# Side-chain changes in a minibinder for a baseplate assembly protein

The target, a baseplate assembly protein from Betaproteobacteria, offers a surface made of a leucine-rich helix, neighbouring hydrophobic strands and a rim of loops. A 77-residue minibinder covers it with three helices.

Target sequence: MHPDTAHLDTLRRLDNLVRLGRIAAVDHDAARCRVQTGGNLTGWLPWLTQRAGTTRTWCPPTVGEQVIILSPSGEPAGGIVLTGLYSELVEAPSTTSSEHITDYPDGARITYNHATGHLHASGVNTATLQAAVKVTIDCPHTHCTGKLTVDDLLTYGNGITGTGGSNGNVITGPLTHTGGNLSSNGIVLHTHKHTGVQSGGSQTGTPL

Starting binder sequence: GGSDDDEDREELRAEFEEFLEDPGIRQAVQAAVSLMATGRGADNPRMRQFFREFRELMREFFADEEDMREFFRELMQ

Backbone model:
């Protein structure tokens, strides 16, 4: 009788010490959550985050997320929540071992695949990169599918090729050209001549 | 004391392994073992108390530290 009672007590203590649950509510201002475990709804508990020092992370759990409650002395009120267990309700986003993926509720996704070396970010509405000193893009080819605006000086080392389209090409302000020919339909600006003139002391009129 | 205690421990160990056949319970124990092995969160008083109590409870299922370590190694793959 007593040995069987001791075995049940030991297993009961284990079951109370470590329990599965699902997130039932989140208080983002307090960084606390409530968990449904069995027939019980916990009080407000802290969750374990990836970093909580001077470097710190914010990725709160969501309602329905499967979690573990670690409850010292089996007391739910003193528990800590480990978040992020995959479940049949919320499955893993991949079965491929070489992928690191973050899926967001709005469909945004950030992936790095170390088997192919591919970094991919998709489904975002906007993206901003702010650096106080410098940003470098070091690759043989940069492709922009939309408009590009440069508010300050643009410097290029290997020329510009463009087509005018319906907007054409417009430069407002001074334009200085040196070091070669400026041509329009085969006419070189600084060496062109006019026919049909006679030598004399006068100048032609101003261009029209 | 003696042979009855060893037999009781072996029975408890078998019940523990049967308890772990539930995939959810197995996942919970695996997470606790992994967390304890890394020491993640050890500065938190709730977590320190959990680690102490979890280790003490686990010792009830195993004859010695080597038996326990071997079991956890197999549990974690």
């Amino acid at each position: 009788m007593h040995p069987d009672t001791a075995h049940l007590d030991t297993l009961r203590r284990l079951d109370n010490l470590v329990r599965l649950g699902r997130i039932a509510a989140v208080d983002h201002d307090a960084a606390r959550c409530r968990v449904q475990t069995g027939g019980n709804l916990t009080g407000w508990l802290p969750w374990l985050t990836q970093r909580a020092g001077t470097t710190r992370t914010w990725c709160p759990p969501t309602v329905g997320e499967q979690v573990i409650i670690l409850s010292p002395s089996g007391e739910p009120a003193g528990g800590i929540v480990l978040t992020g267990l995959y479940s049949e309700l919320v499955e893993a986003p991949s079965t491929t071992s070489s992928e690191h993926i973050t899926d967001y509720p709005d469909g945004a996704r950030i992936t790095y695949n170390h088997a192919t070396g591919h970094l991919h970010a998709s489904g975002v509405n906007t993206a901003t990169l702010q650096a106080a000193v410098k940003v470098t893009i070091d690759c043989p080819h940069t492709h922009c599918t939309g408009k590009l605006t440069v508010d300050d000086l643009l410097t290029y080392g290997n020329g510009i090729t463009g087509t005018g389209g319906s907007n054409g090409n417009v430069i407002t302000g001074p334009l200085t050209h040196t070091g070669g020919n400026l041509s329009s339909n085969g006419i070189v600006l600084h060496t062109h001549k006019h026919t049909g003139v006679q030598s004399g002391g006068s100048q032609t009129g101003t261009p029209l | 004391g003696g042979s009855d205690d060893d037999e009781d421990r072996e029975e408890l160990r078998a019940e523990f392994e049967e308890f772990l056949e539930d995939p959810g319970i197995r996942q919970a124990v695996q997470a606790a073992v992994s967390l304890m092995a890394t020491g993640r969160g050890a500065d938190n008083p709730r977590m320190r108390q959990f680690f102490r109590e979890f280790r003490e409870l686990m010792r009830e299922f195993f004859a010695d530290e080597e038996d326990m370590r071997e079991f956890f190694r197999e549990l974690m793959q």

All the complexes here are modelled, and the binding outcomes are predictions drawn from them, not measurements. Each step is compared with the reference, the best design so far.

## L12S

Binder Leu12, in the first helix, rests against target His7 and Thr10. What happens when it becomes serine?

The change is predicted to be deleterious, and leucine stays. The serine cannot be placed reliably, so lost nonpolar contact is only a tentative explanation.

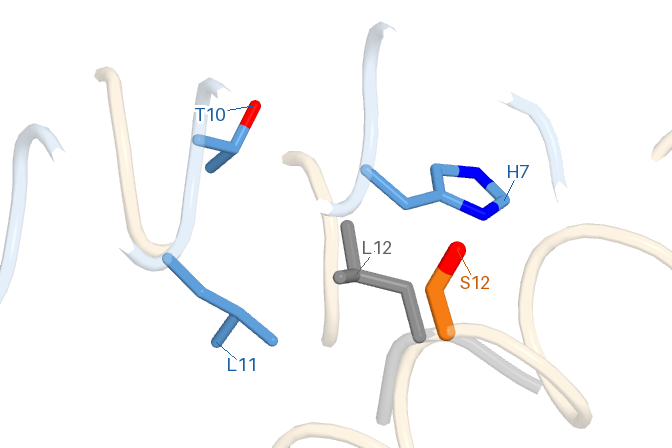
L12S beside target His7, Thr10 and Leu11, with the old side chain gray, the new one orange and target residues blue. Dashes in these pictures mark polar contacts in a single prediction; only those that persist from model to model count as bonds in the text.

## F19Y

Further along that helix, Phe19 lies against target Leu11, Leu14 and Asp15. How does tyrosine compare?

It is predicted to be beneficial and enters the reference. The ring keeps the same neighbours while its hydroxyl hydrogen-bonds to Asp15, probably suiting this boundary between oily and charged surface.

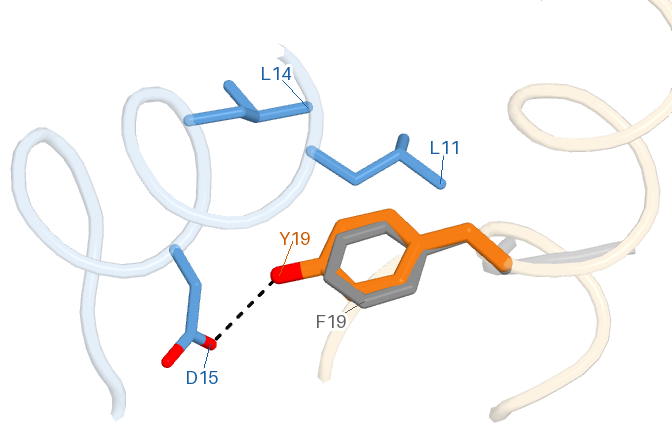
F19Y with target Leu11, Leu14 and Asp15.

## Q77R

Gln77, at the binder's C-terminus, makes no lasting contact with the target. Does arginine matter here?

The prediction is neutral, so the reference stands. Arginine finds no steady partner either, which likely explains the indifference.

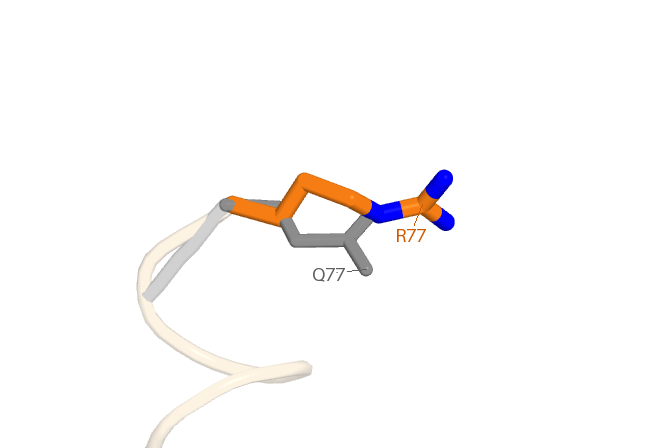
Q77R, with no target residue near enough to show.

## E15L and A32I

Glu15 in the binder's first helix grazes target His7 and Leu11, while Ala32 in the second only just reaches target Val18 and Leu70. What do leucine and isoleucine do?

Together they are predicted to be beneficial, and both carry forward. Each settles against the residues its predecessor only brushed. Fuller hydrophobic packing is the likely reason, though neither change can be credited alone.

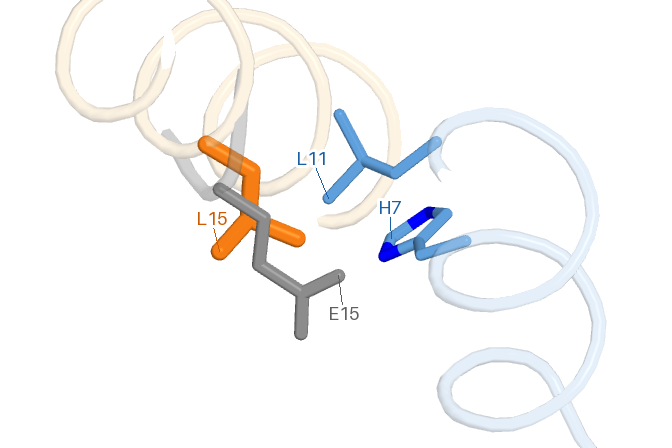
E15L with target His7 and Leu11.

## L57F

Leu57, in the binder's third helix, sits against target Arg13, Leu14 and Leu17. How does phenylalanine fare?

This change is predicted to be strongly deleterious and is dropped. The ring adds target Thr10, but binder Asp8 loses its backbone hydrogen bond to target His7, and binder Leu15 leaves target Leu11. The extra bulk may displace the first helix.

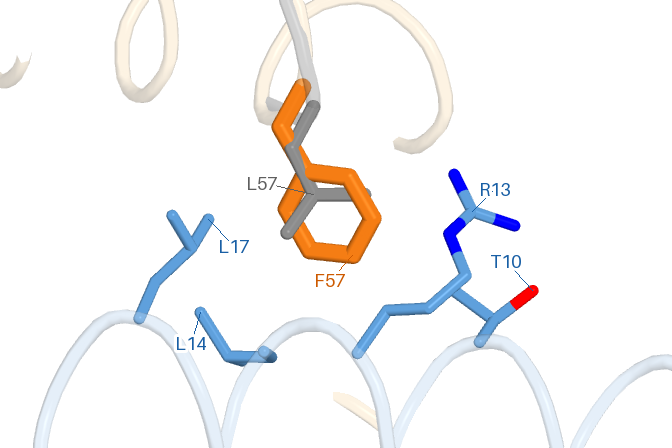
L57F among target Thr10, Arg13, Leu14 and Leu17.

## Y19I

Binder Tyr19 now touches target Leu14 and hydrogen-bonds to Asp15. What if isoleucine takes its place?

The predicted effect is deleterious, so tyrosine remains. Isoleucine meets only target Leu11, and binder Met58 loses touch with target Leu14. A short, branched side chain seems to lack the reach and polarity this spot favors.

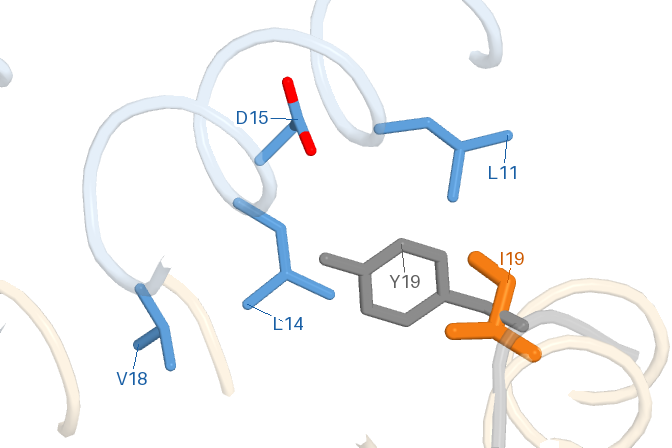
Y19I with target Leu11, Leu14, Asp15 and Val18.

## E53Q

From the binder's third helix, Glu53 leans on target Pro72 and hydrogen-bonds to both backbone and side chain of Ser73. What follows when glutamine removes the charge?

The swap is predicted to be neutral and is not kept. Glutamine preserves those contacts and adds target Leu17, suggesting that hydrogen bonding matters more here than charge.

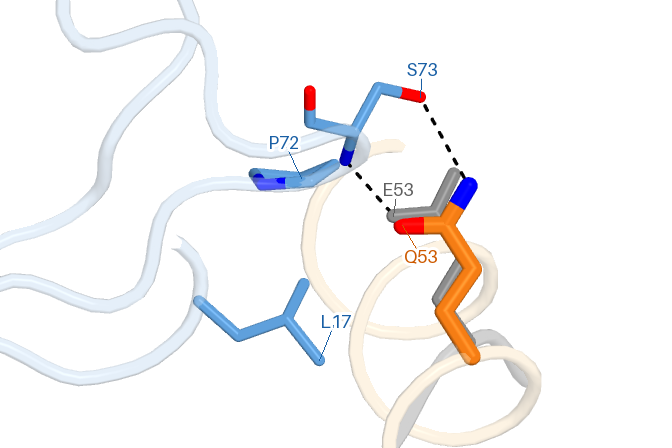
E53Q with target Leu17, Pro72 and Ser73.

## I25R

Ile25, in the binder's second helix, contacts Leu20 on a target strand. What does arginine do there?

Arginine is predicted to be beneficial and joins the reference. It trades Leu20 for a salt bridge with target Asp15, which gives up its hydrogen bond to binder Tyr19. Placing positive charge near this acid plausibly accounts for the gain.

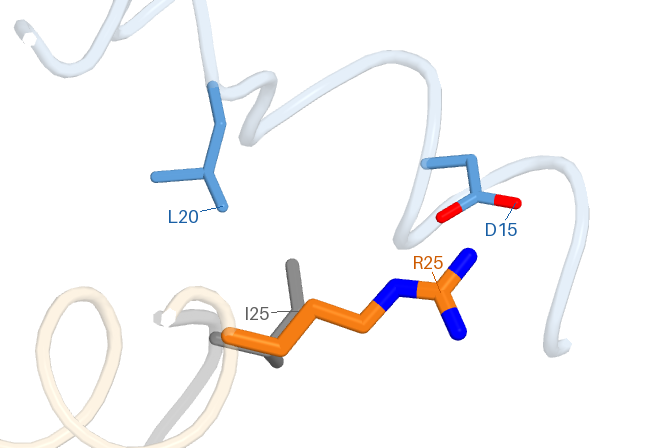
I25R with target Asp15 and Leu20.

## L12Y and A28I

Binder Leu12 touches target His7 and Thr10, and Ala28 in the second helix meets target Ile68. What comes of enlarging both?

The pair is predicted to be strongly deleterious, and neither is retained. Ile28 adds target Val18 and Leu20, but Tyr12 loses Thr10, and other first-helix contacts with target His7 and Leu11 disappear. Crowding may shift the binder, although either change could be responsible.

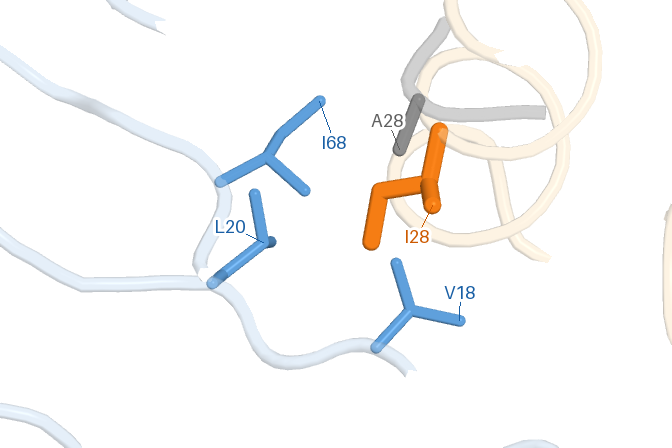
A28I with target Val18, Leu20 and Ile68.

## R46A

Arg46, in the binder's third helix, lies across target Gly78 and Ile80. Does trimming it to alanine make a difference?

Trimming is predicted to be neutral, leaving the reference as it is. Alanine only skims target Pro72 and Ile80, so the arginine's contacts appear to contribute little.

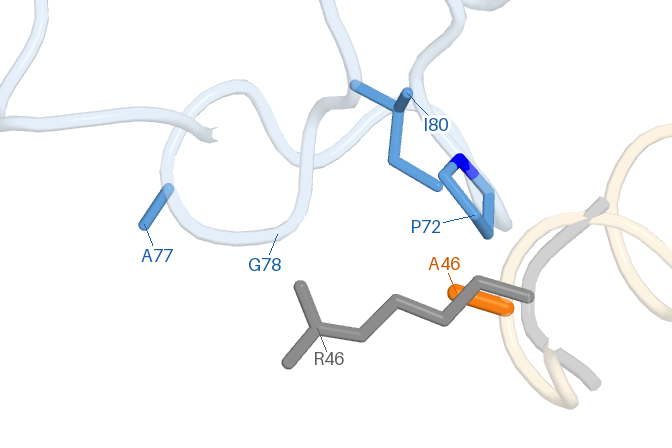
R46A near target Pro72, Ala77, Gly78 and Ile80.

## L12S and F61H

Binder Leu12 contacts target His7 and Thr10, while Phe61 in the third helix covers target Thr10, Leu11 and Leu14. How do serine and histidine behave together?

The combination is predicted to be neutral and is set aside. Ser12 still touches His7. His61 gives up Leu14 but sits against His7, Thr10 and Leu11, with a hydrogen bond to Thr10 and a backbone one to His7. These bonds may offset the cost L12S shows alone, though the reference has changed since that step.

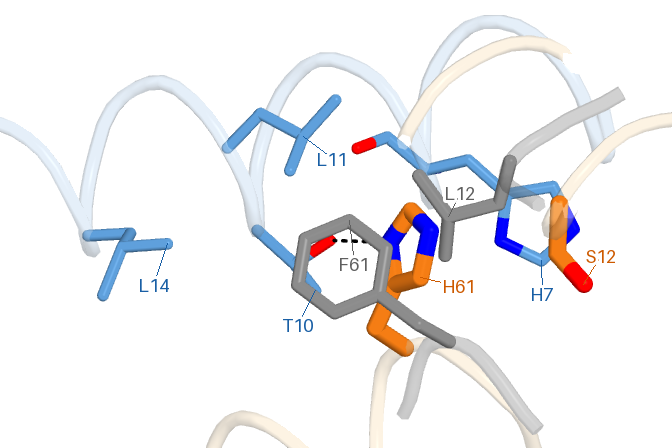
F61H and L12S with target His7, Thr10, Leu11 and Leu14.

## D8L

Early in the binder's first helix, Asp8 makes a backbone hydrogen bond to target His7. What is the effect of leucine?

It comes out neutral in the prediction, and aspartate stays. Leucine keeps the bond and adds packing against target Pro3 and His7, perhaps too peripheral to count for much.

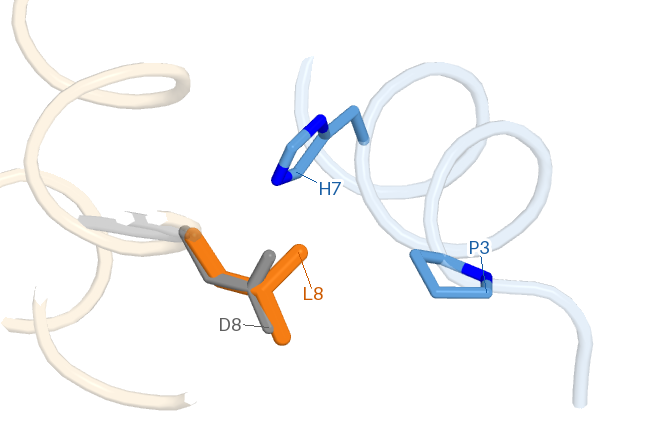
D8L with target Pro3 and His7.

## R46W and Q49V

In the binder's third helix, Arg46 touches target Gly78 and Ile80, while Gln49 meets target Pro72 and hydrogen-bonds to Ser73. What if both become hydrophobic?

This step is predicted to be deleterious and is discarded. Trp46 contacts Pro72 and Ile80, and Val49 keeps Pro72 without bonding to Ser73. The missing bond is a plausible cause, but tryptophan's bulk cannot be excluded.

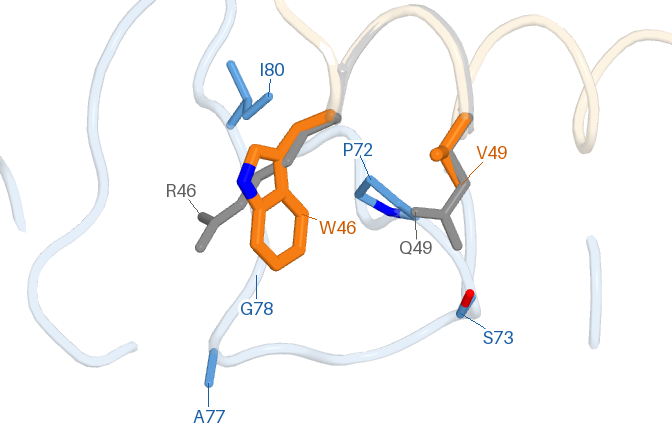
R46W and Q49V with target Pro72, Ser73, Ala77, Gly78 and Ile80.

## F50E and E53F

On the same helix, Phe50 nestles among target Leu17, Val18 and Leu70, and Glu53 bonds to target Ser73. What happens when ring and acid trade places?

The exchange is predicted to be strongly deleterious, so the reference holds. Glu50 lies along target Leu70, Ser71 and Pro72, abandoning Leu17 and Val18, while Phe53 touches only Pro72. Both look mismatched, with a charge beside hydrophobic surface and a ring where hydrogen bonds used to form.

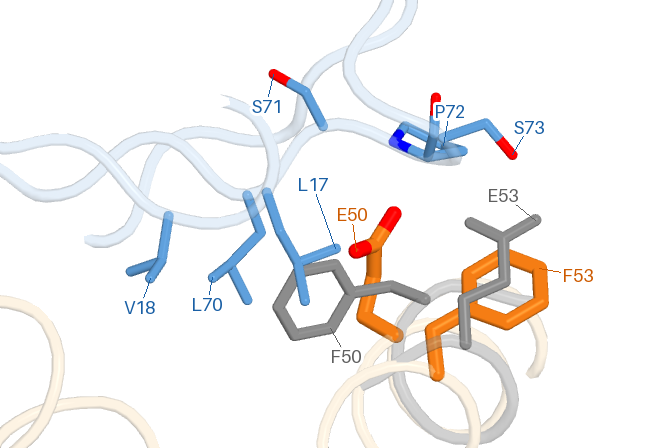
F50E and E53F with target Leu17, Val18, Leu70, Ser71, Pro72 and Ser73.

## R25K

Binder Arg25 forms a salt bridge with target Asp15. How does lysine compare?

Lysine is predicted to be neutral, and arginine remains. The new side chain makes only glancing contact with target Asp15 and Leu20, so nearby positive charge may be enough without a well-formed bridge.

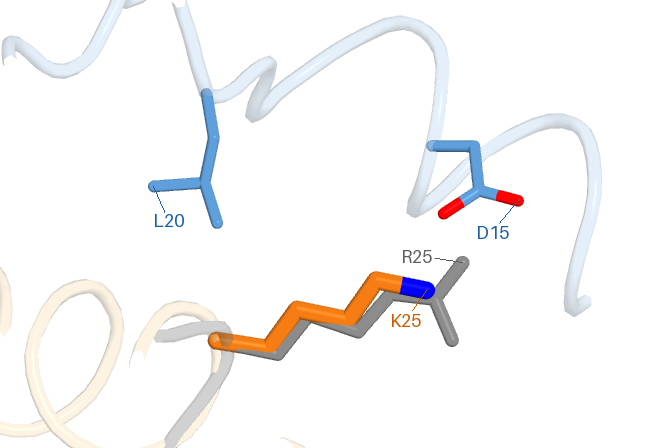
R25K with target Asp15 and Leu20.

## E53L

Binder Glu53 hydrogen-bonds to Ser73 in a target loop. What does leucine do in its place?

The change is predicted to be deleterious and is not adopted. Leucine rests on target Leu17 and Pro72 but cannot bond to Ser73, and binder Gln49 loses its own Ser73 bond. Since glutamine is tolerated, the cost probably lies in the hydrogen bonds.

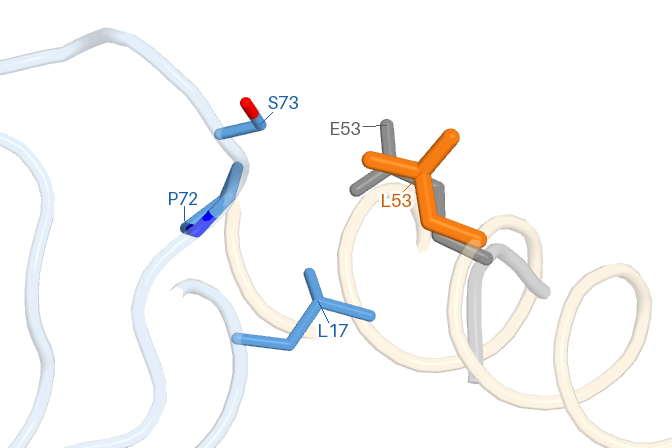
E53L with target Leu17, Pro72 and Ser73.

## G24V and E53W

Gly24, in the binder's second helix, hardly reaches target Leu20 and Leu85, while binder Glu53 bonds to target Ser73. How do valine and tryptophan fare?

Jointly they are predicted to be strongly deleterious, and both are dropped. Val24 meets Leu20, and Trp53 presses on target Leu17 and Ser73, but the Ser73 bonds from binder positions 49 and 53 vanish. That echoes E53L, though valine may share the blame.

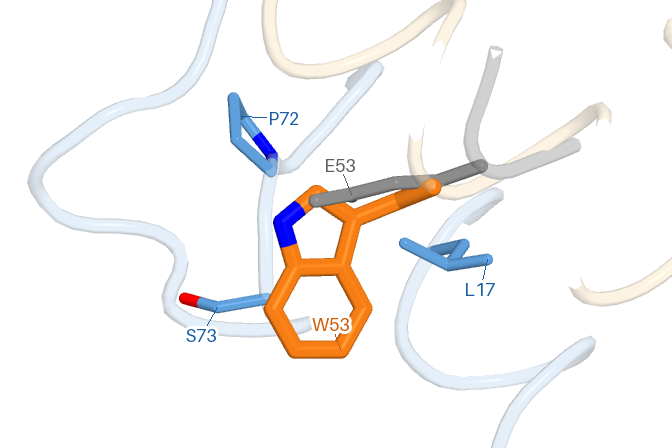
E53W with target Leu17, Pro72 and Ser73.

## What this target wants from a binder

The best design carries E15L, F19Y, I25R and A32I. It is predicted to bind far better than the start, with a confidently modelled interface.

Final binder sequence: GGSDDDEDREELRALFEEYLEDPGRRQAVQAIVSLMATGRGADNPRMRQFFREFRELMREFFADEEDMREFFRELMQ

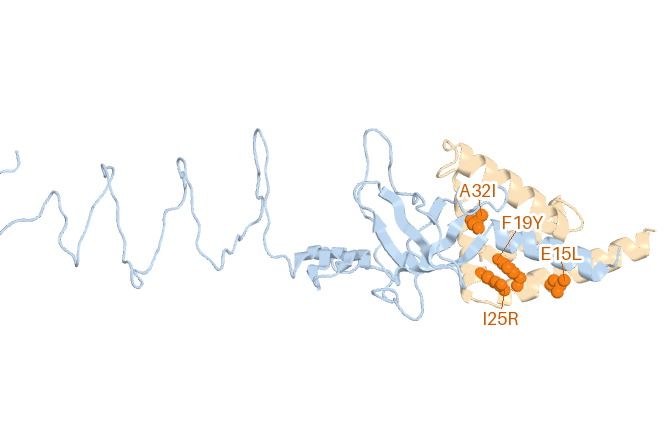
The whole final complex, with the target pale blue, the binder pale orange and side chains that differ from the start as orange spheres.

The predictions favor a hydrophobic centre. Binder Leu12, Leu15, Leu57 and Phe61 cover the target's helix, while Ala28, Ile32 and Phe50 meet its strands. Around that centre they favor polar partners: tyrosine at binder position 19 and a positive charge at 25 near target Asp15, and glutamate or glutamine at 53, alongside Gln49, to hydrogen-bond with target Ser73.

They disfavor phenylalanine at binder position 57, isoleucine at 19, serine alone at 12 and hydrophobic residues at 53. Paired changes also caution, less specifically, against enlarging 12 and 28 together or putting an acid at 50. Leucine at 8, alanine at 46 and arginine at 77 make little predicted difference. Added bulk appears useful where it fills a gap, and costly where it disturbs existing packing or hydrogen bonds.